# Mutating a minibinder against a Sporomusaceae universal stress protein

The starting design was a 65-residue minibinder lying along a strand of its target, a universal stress protein from Sporomusaceae. All structures were modeled, so every effect on binding is a prediction rather than a measurement.

Target sequence: MPVKKILVAFDGSKHSRKALEWALNSYEAGTASIEVVTVVEPIANYSIPEAFPLEVTAFHQDQQAMREEKLKELRQEWAACGKEFTTHVLNGNVVETLLDYSMESKADLLVTGTRGAGGFKGLLLGSVAHELVTHAKMPVVVVK

Starting binder: MVKRYRRGNYTIVVEPVENDDGDTLVLVYAERPEDGDVVIEVTSNDLSDEAVELLLEIVLKAVRQ

Folding the sequences together gives this model.
């Protein structure tokens, strides 16, 4: 069963960078397509002082623009090494959005980094990785 | 039932686990030879022999560098 579509959950962290690096080094261009996705959460999930309501809107818009610029830089960085992938910024709850998009895009693998405590066997999983491992409908690769 | 394989210096483990919903998953992971630390973990809800072979292949790619 060939792997043709790989979805990498990316948040700019050291762990998500390792996950992307693994995917790019394990699957050559032309054998599988790699798509890197970042999810921007609604502002209500951020701890922001209520004394700055106008800045909350500007903060959210800046977050999306910063994420898109970071992904563009990431594509350029890896293109210099002959590695290609597409990128997407999605909006919503991180876990629900990643799970929904993985099914909608028909991903064969979902790849993520590890964070925090938890996991089945010694990998420290953040809450996102734990939920993906628990609920995804395709194999989930967790890279340390 | 837990199965263990040796590939170079890595130990590859294949075992069933249950998720929070009570579904059975297959888990494949590699233990680093120096300290037994787990470096990659792959899970799937497809328990077929073909799915397990895919997970083994994924983990082997990770440990071969």
């Amino acid at each position: 069963m060939p792997v043709k579509k790989i979805l990498v959950a990316f948040d700019g962290s050291k762990h998500s960078r390792k996950a992307l690096e693994w995917a790019l080094n394990s699957y050559e261009a032309g054998t599988a397509s790699i798509e890197v996705v970042t999810v921007v959460e609604p502002i209500a999930n951020y701890s922001i002082p209520e004394a700055f309501p106008l800045e909350v809107t500007a903060f959210h818009q800046d977050q999306q623009a910063m994420r898109e610029e970071k992904l563009k830089e990431l594509r350029q960085e890896w293109a210099a090494c002959g590695k290609e992938f597409t990128t997407h910024v999605l909006n919503g709850n991180v876990v629900e959005t990643l799970l929904d998009y993985s099914m909608e895009s028909k991903a064969d693998l979902l790849v993520t980094g590890t964070r925090g405590a938890g996991g089945f066997k010694g990998l420290l999983l953040g809450s996102v990785a734990h939920e993906l491992v628990t609920h995804a409908k395709m194999p989930v690769v967790v890279v340390k | 039932m837990v199965k263990r394989y040796r590939r170079g210096n890595y130990t590859i483990v294949v075992e069933p686990v249950e998720n929070d919903d009570g579904d059975t998953l297959v888990l494949v992971y590699a233990e680093r030879p120096e300290d037994g630390d787990v470096v990659i973990e792959v899970t799937s809800n497809d328990l077929s022999d073909e799915a397990v072979e895919l997970l083994l292949e994924i983990v082997l790619k990770a440990v071969r560098q």

Residues belong to the binder unless labeled as the target's. In the binder's fourth strand, Val39, Glu41 and Thr43 formed backbone hydrogen bonds with target Lys144, Val142 and Val140, respectively. Its helix covered target Trp22, Tyr27, Leu109, Pro139 and Val141, while its second and third strands met the target loop bearing Phe120 and Lys121. Each step began from the best design so far, the parent.

## 1. Glu15 and Ile58

Serine in place of Glu15, with valine in place of Ile58, left computed binding about level. Position 15 lost its salt bridge to target Lys121, while the smaller valine in the helix still reached target Trp22, Leu109 and Val141. The pair was set aside.

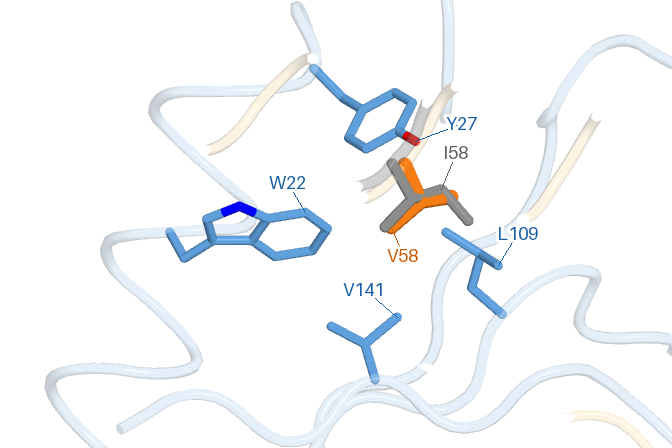
Valine in place of Ile58 near target Trp22, Tyr27, Leu109 and Val141, with the old side chain gray, the new orange and target residues blue. These views use one predicted model apiece and draw its polar contacts as dashes; the description keeps to bonds found in a majority of the models.

## 2. Val17

Phenylalanine in place of Val17 made little predicted difference and was dropped. Both side chains rested against target Phe120 from the second strand, suggesting that an aromatic ring offered nothing beyond valine.

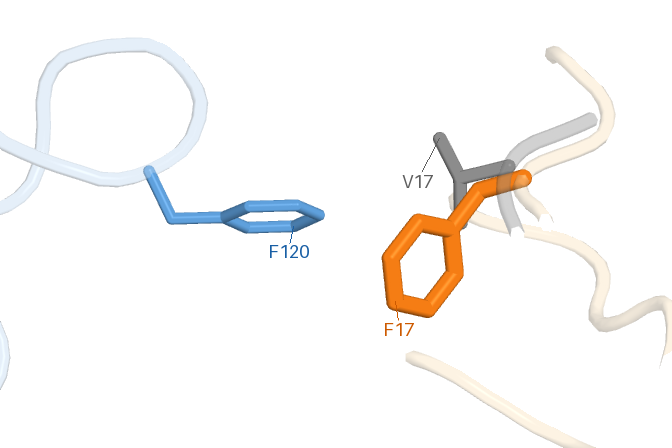
Phenylalanine in place of Val17, beside target Phe120.

## 3. Glu18

With histidine in place of Glu18, computed binding held steady. The second-strand glutamate had only grazed target Phe120, and histidine found no lasting partner. The parent stayed.

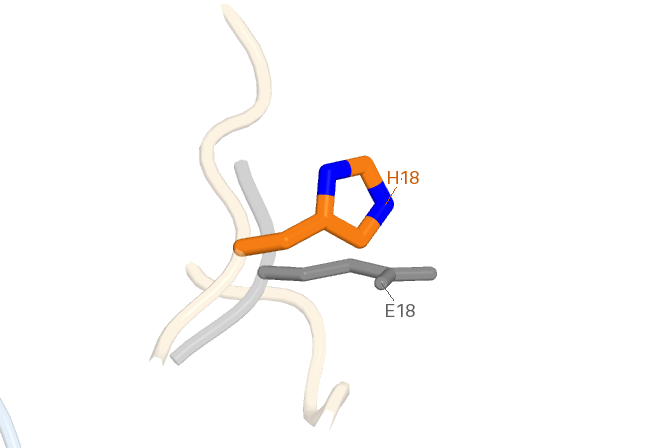
Histidine in place of Glu18, with no target residue close enough to draw.

## 4. Glu18

Alanine in place of Glu18 was also predicted to be neutral and was not kept. Like glutamate, it merely brushed target Phe120, so this side chain probably contributed little.

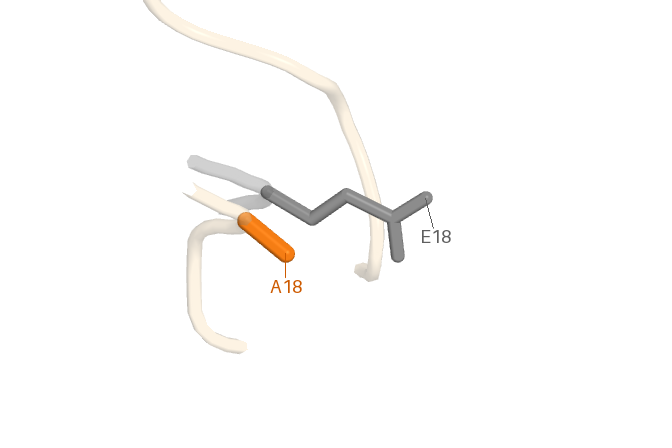
Alanine in place of Glu18, with no target residue within drawing range.

## 5. Leu27

Arginine in place of Leu27 was predicted to improve binding and entered the parent. Leucine had leaned on target Phe120 from the third strand, whereas arginine made no consistent contact in this model. Elsewhere, Gln65 reached target Asn25, but the contacts did not readily explain the gain.

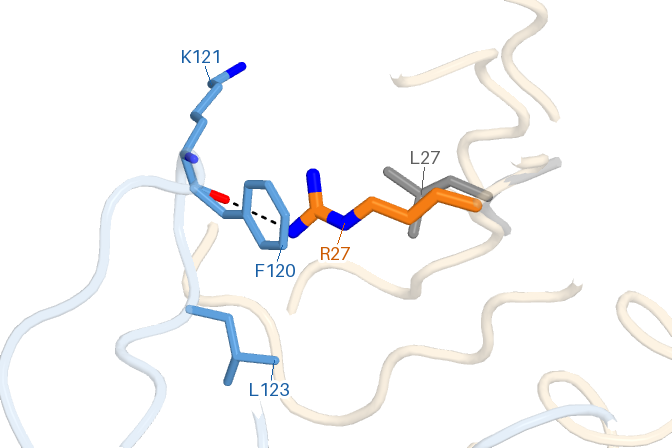
Arginine in place of Leu27, near target Phe120, Lys121 and Leu123.

## 6. Lys61

Arginine in place of Lys61 scarcely moved computed binding, so lysine stayed. On the helix, lysine had lain against target Ser26 and Tyr27. Arginine kept the positive charge and the tyrosine contact, and its hydrogen bond to the backbone of target Ser26 brought no evident benefit.

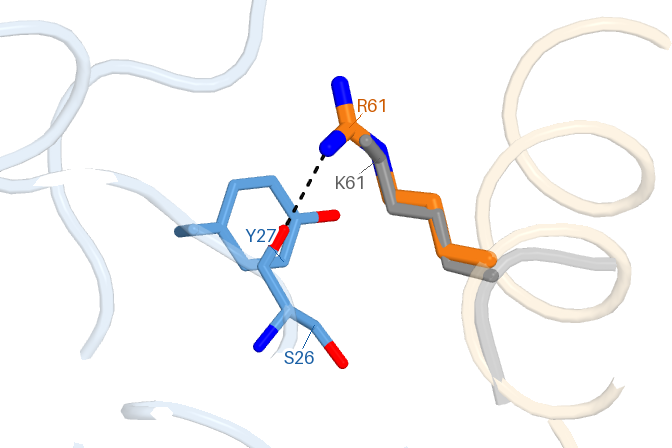
Arginine in place of Lys61, beside target Ser26 and Tyr27.

## 7. Asn45

Leucine in place of Asn45 had no clear effect on predicted binding and was discarded. Either loop residue only skimmed target Ala136 and Lys137, probably leaving little opportunity to bury a hydrophobic group.

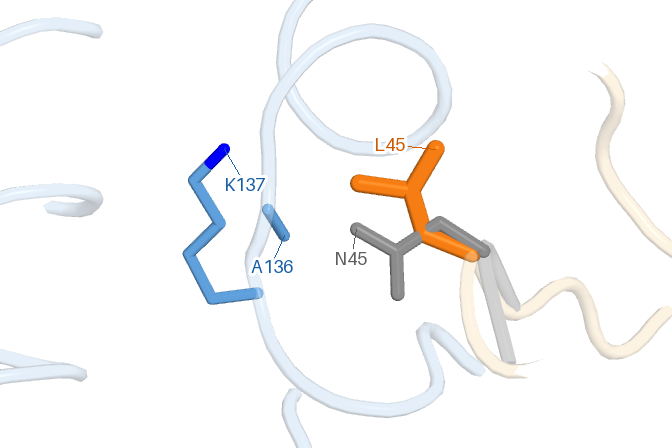
Leucine in place of Asn45, near target Ala136 and Lys137.

## 8. Leu25 and Ile58

With methionine in place of Leu25 and valine in place of Ile58, computed binding went up, and both were carried forward. In the third strand, leucine had grazed target Val133; methionine also brushed target Thr134. Val58 retained target Trp22 and Leu109 and added target Val141, which isoleucine missed in this parent. Neither mutation could be credited alone, and Val58 had also been part of the neutral pair in step 1.

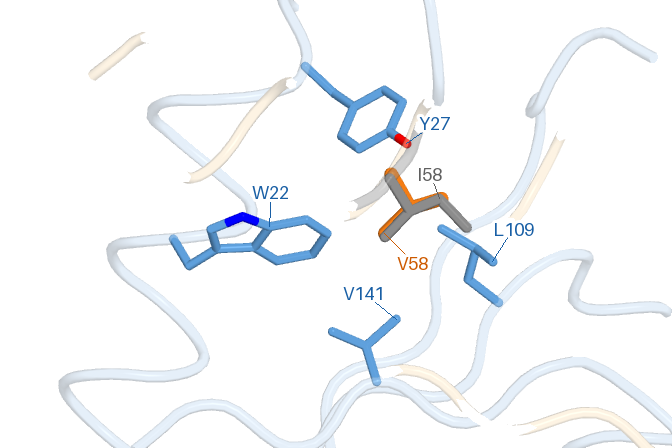
Valine in place of Ile58, among target Trp22, Tyr27, Leu109 and Val141.

## 9. Asp21

Serine in place of Asp21 left predicted binding much as it was, and the parent stood. The loop aspartate's marginal contacts with target Thr134 and His135 disappeared, apparently at little cost.

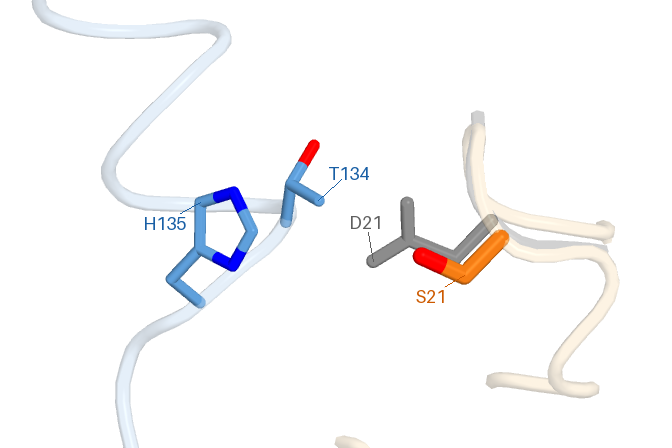
Serine in place of Asp21, near target Thr134 and His135.

## 10. Asn19 and Leu55

Histidine in place of Asn19, together with phenylalanine in place of Leu55, was predicted to impair binding, and both were dropped. Asparagine had sat against target Thr134 from the second strand; histidine only skimmed target Val133 and Thr134. Phenylalanine kept the helix's contact with target Pro139. Asp20 lost a hydrogen bond to target His130 and Val58 lost target Leu109, so either site could have been responsible.

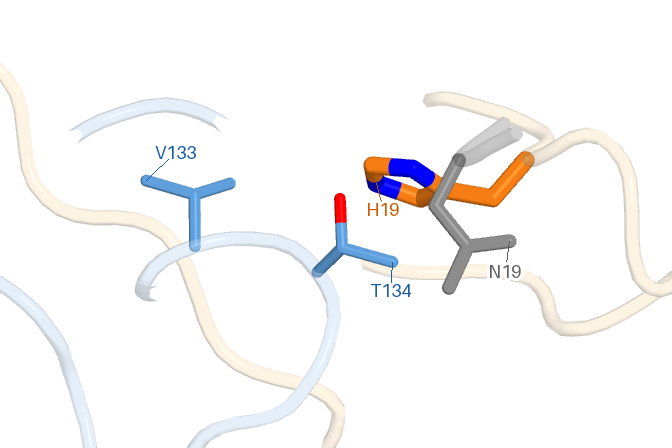
Histidine in place of Asn19, beside target Val133 and Thr134.

## 11. Glu41

Aspartate in place of Glu41 sent computed binding down and was not retained. The fourth strand's backbone hydrogen bond to target Val142 survived, but side-chain contact with that valine vanished, and Ile40 lost target Val143. Aspartate's shorter reach and poor fit to strands may both have mattered.

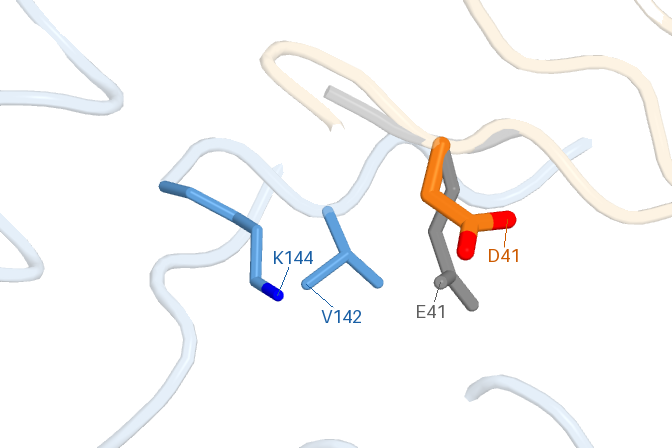
Aspartate in place of Glu41, near target Val142 and Lys144.

## 12. Glu41

With glutamine in place of Glu41, computed binding went up, giving a new parent. Glutamine preserved both backbone and side-chain contacts with target Val142, and Val42 gained target Val140. A neutral amide of similar size plausibly suited these hydrophobic surroundings better than a carboxylate, which is costly to remove from water.

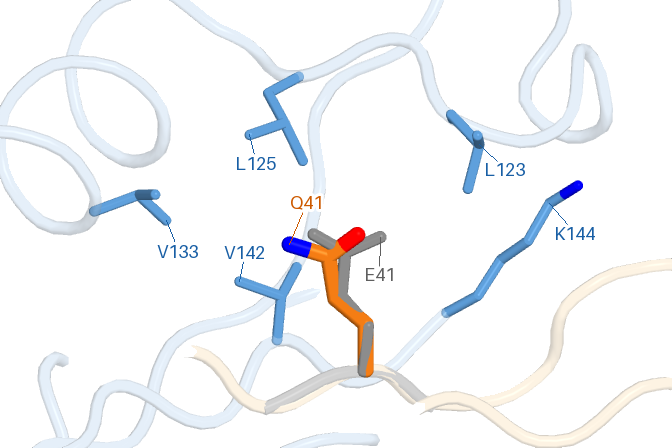
Glutamine in place of Glu41, among target Leu123, Leu125, Val133, Val142 and Lys144.

## 13. Gln41

Leucine in place of Gln41 was predicted to impair binding, so glutamine remained. Leucine held the backbone bond but traded side-chain contact with target Val142 for target Phe120 and Leu123, while Val42 lost target Val140. Greater hydrophobicity alone was apparently insufficient.

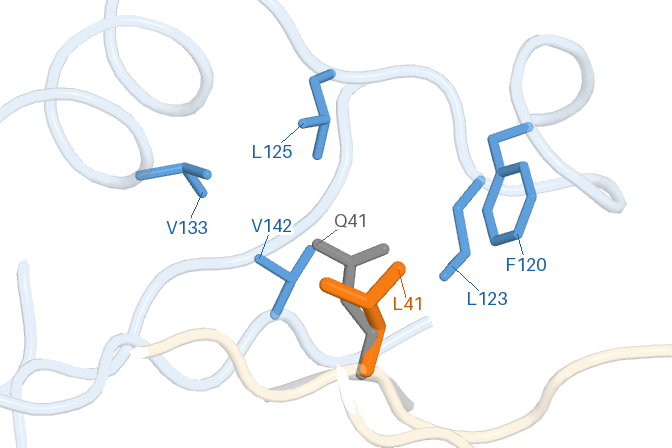
Leucine in place of Gln41, among target Phe120, Leu123, Leu125, Val133 and Val142.

## 14. Ala62

Tyrosine in place of Ala62 raised computed binding and joined the parent. Alanine had hardly reached target Trp22 in the preceding parent, whereas tyrosine settled against it. The larger ring probably let the helix cover more of the tryptophan.

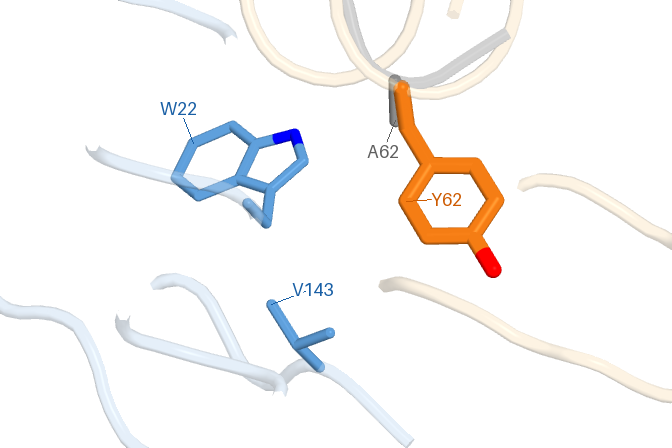
Tyrosine in place of Ala62, beside target Trp22 and Val143.

## 15. Arg27 and Tyr62

With phenylalanine in place of Arg27 and arginine in place of Tyr62, computed binding went down, and neither was kept. By now Arg27 had a hydrogen bond to the backbone of target Lys121, which phenylalanine exchanged for contact with target Phe120. Arg62 still met target Trp22, though without an aromatic ring. Both mutations replaced residues favored earlier, and their effects could not be separated.

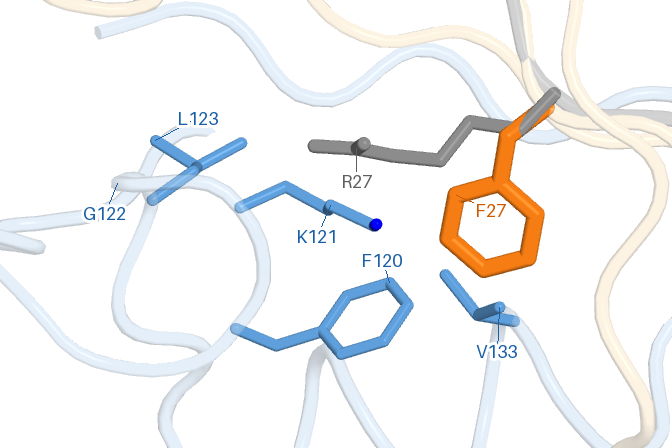
Phenylalanine in place of Arg27, near target Phe120, Lys121, Gly122, Leu123 and Val133.

## 16. Met25 and Glu31

Leucine in place of Met25, plus isoleucine in place of Glu31, gave similar computed binding, leaving the parent unchanged. In the third strand, position 25 still grazed target Val133, and position 31 had no stable contact either way. This hinted that methionine was dispensable, although the mutations could have offset each other.

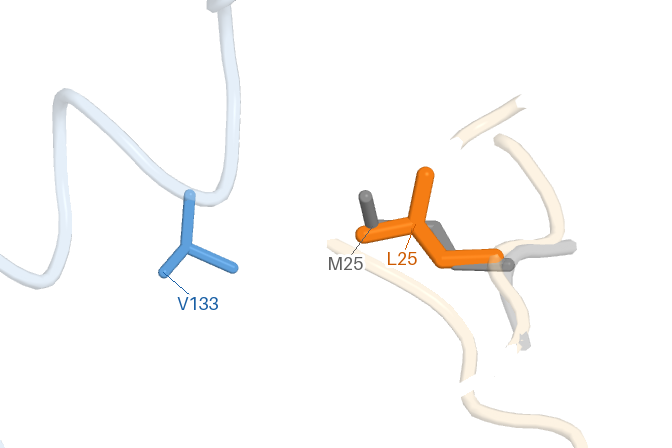
Leucine in place of Met25, beside target Val133.

## 17. Glu31

Tyrosine in place of Glu31 was predicted to change little and was passed over. Neither the acid nor the ring engaged the target persistently, consistent with a position outside the interface.

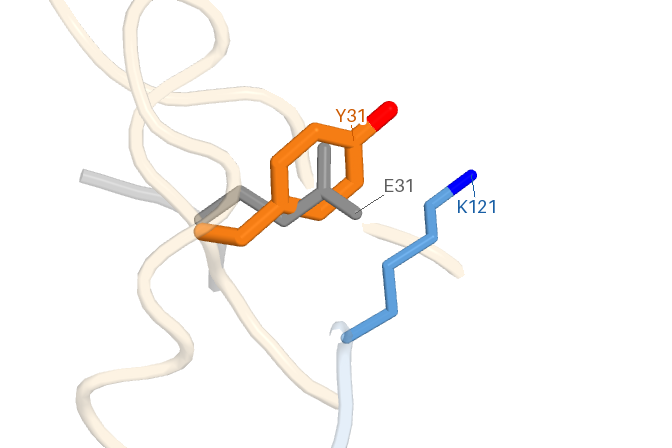
Tyrosine in place of Glu31, near target Lys121.

## 18. Gln41

Isoleucine in place of Gln41 roughly matched the parent's computed binding and was not adopted. It kept the backbone bond and contact with target Leu123, which Tyr29 now touched too. Like leucine, it lost side-chain contact with target Val142, and Val42 lost target Val140, so those losses alone could not explain step 13. Isoleucine's branched shape, well suited to strands, may have compensated.

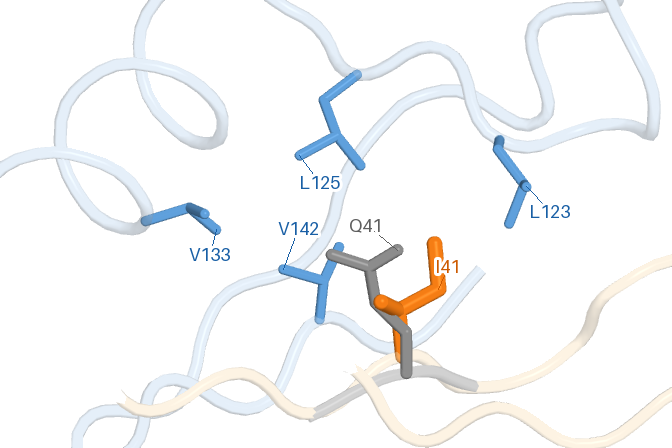
Isoleucine in place of Gln41, among target Leu123, Leu125, Val133 and Val142.

## The final design and what the predictions favored

The best design came from step 14, with predicted binding far better than the start. It carried Met25, Arg27, Gln41, Val58 and Tyr62.

Final binder: MVKRYRRGNYTIVVEPVENDDGDTMVRVYAERPEDGDVVIQVTSNDLSDEAVELLLEVVLKYVRQ

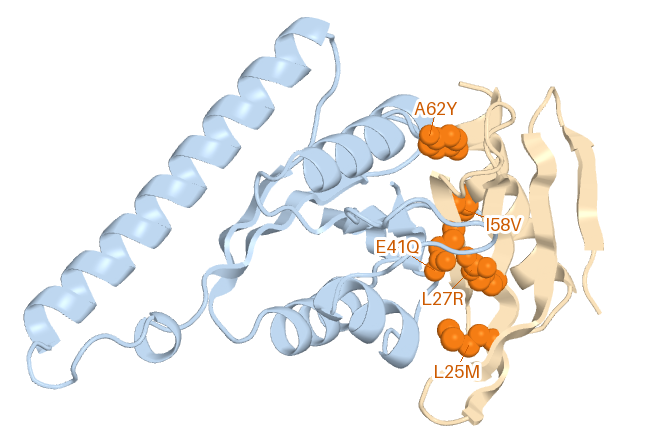
The final complex, with the target pale blue, the binder pale orange and side chains that differ from the start as orange spheres.

The predictions favored a binder whose residues 39 to 43 paired with the target stretch from Val140 to Lys144. At position 41 they preferred neutral glutamine, with isoleucine comparable. On the helix, they favored aromatic Tyr62 against target Trp22, alongside aliphatic Leu55 and Val58 over the target's hydrophobic patch. Near target Lys121, they preferred arginine to leucine at binder position 27.

The substitutions tried at binder positions 17, 18, 21, 31, 45 and 61 offered little. The models argued against acids or leucine at position 41, against His19 combined with Phe55, and against Phe27 combined with Arg62.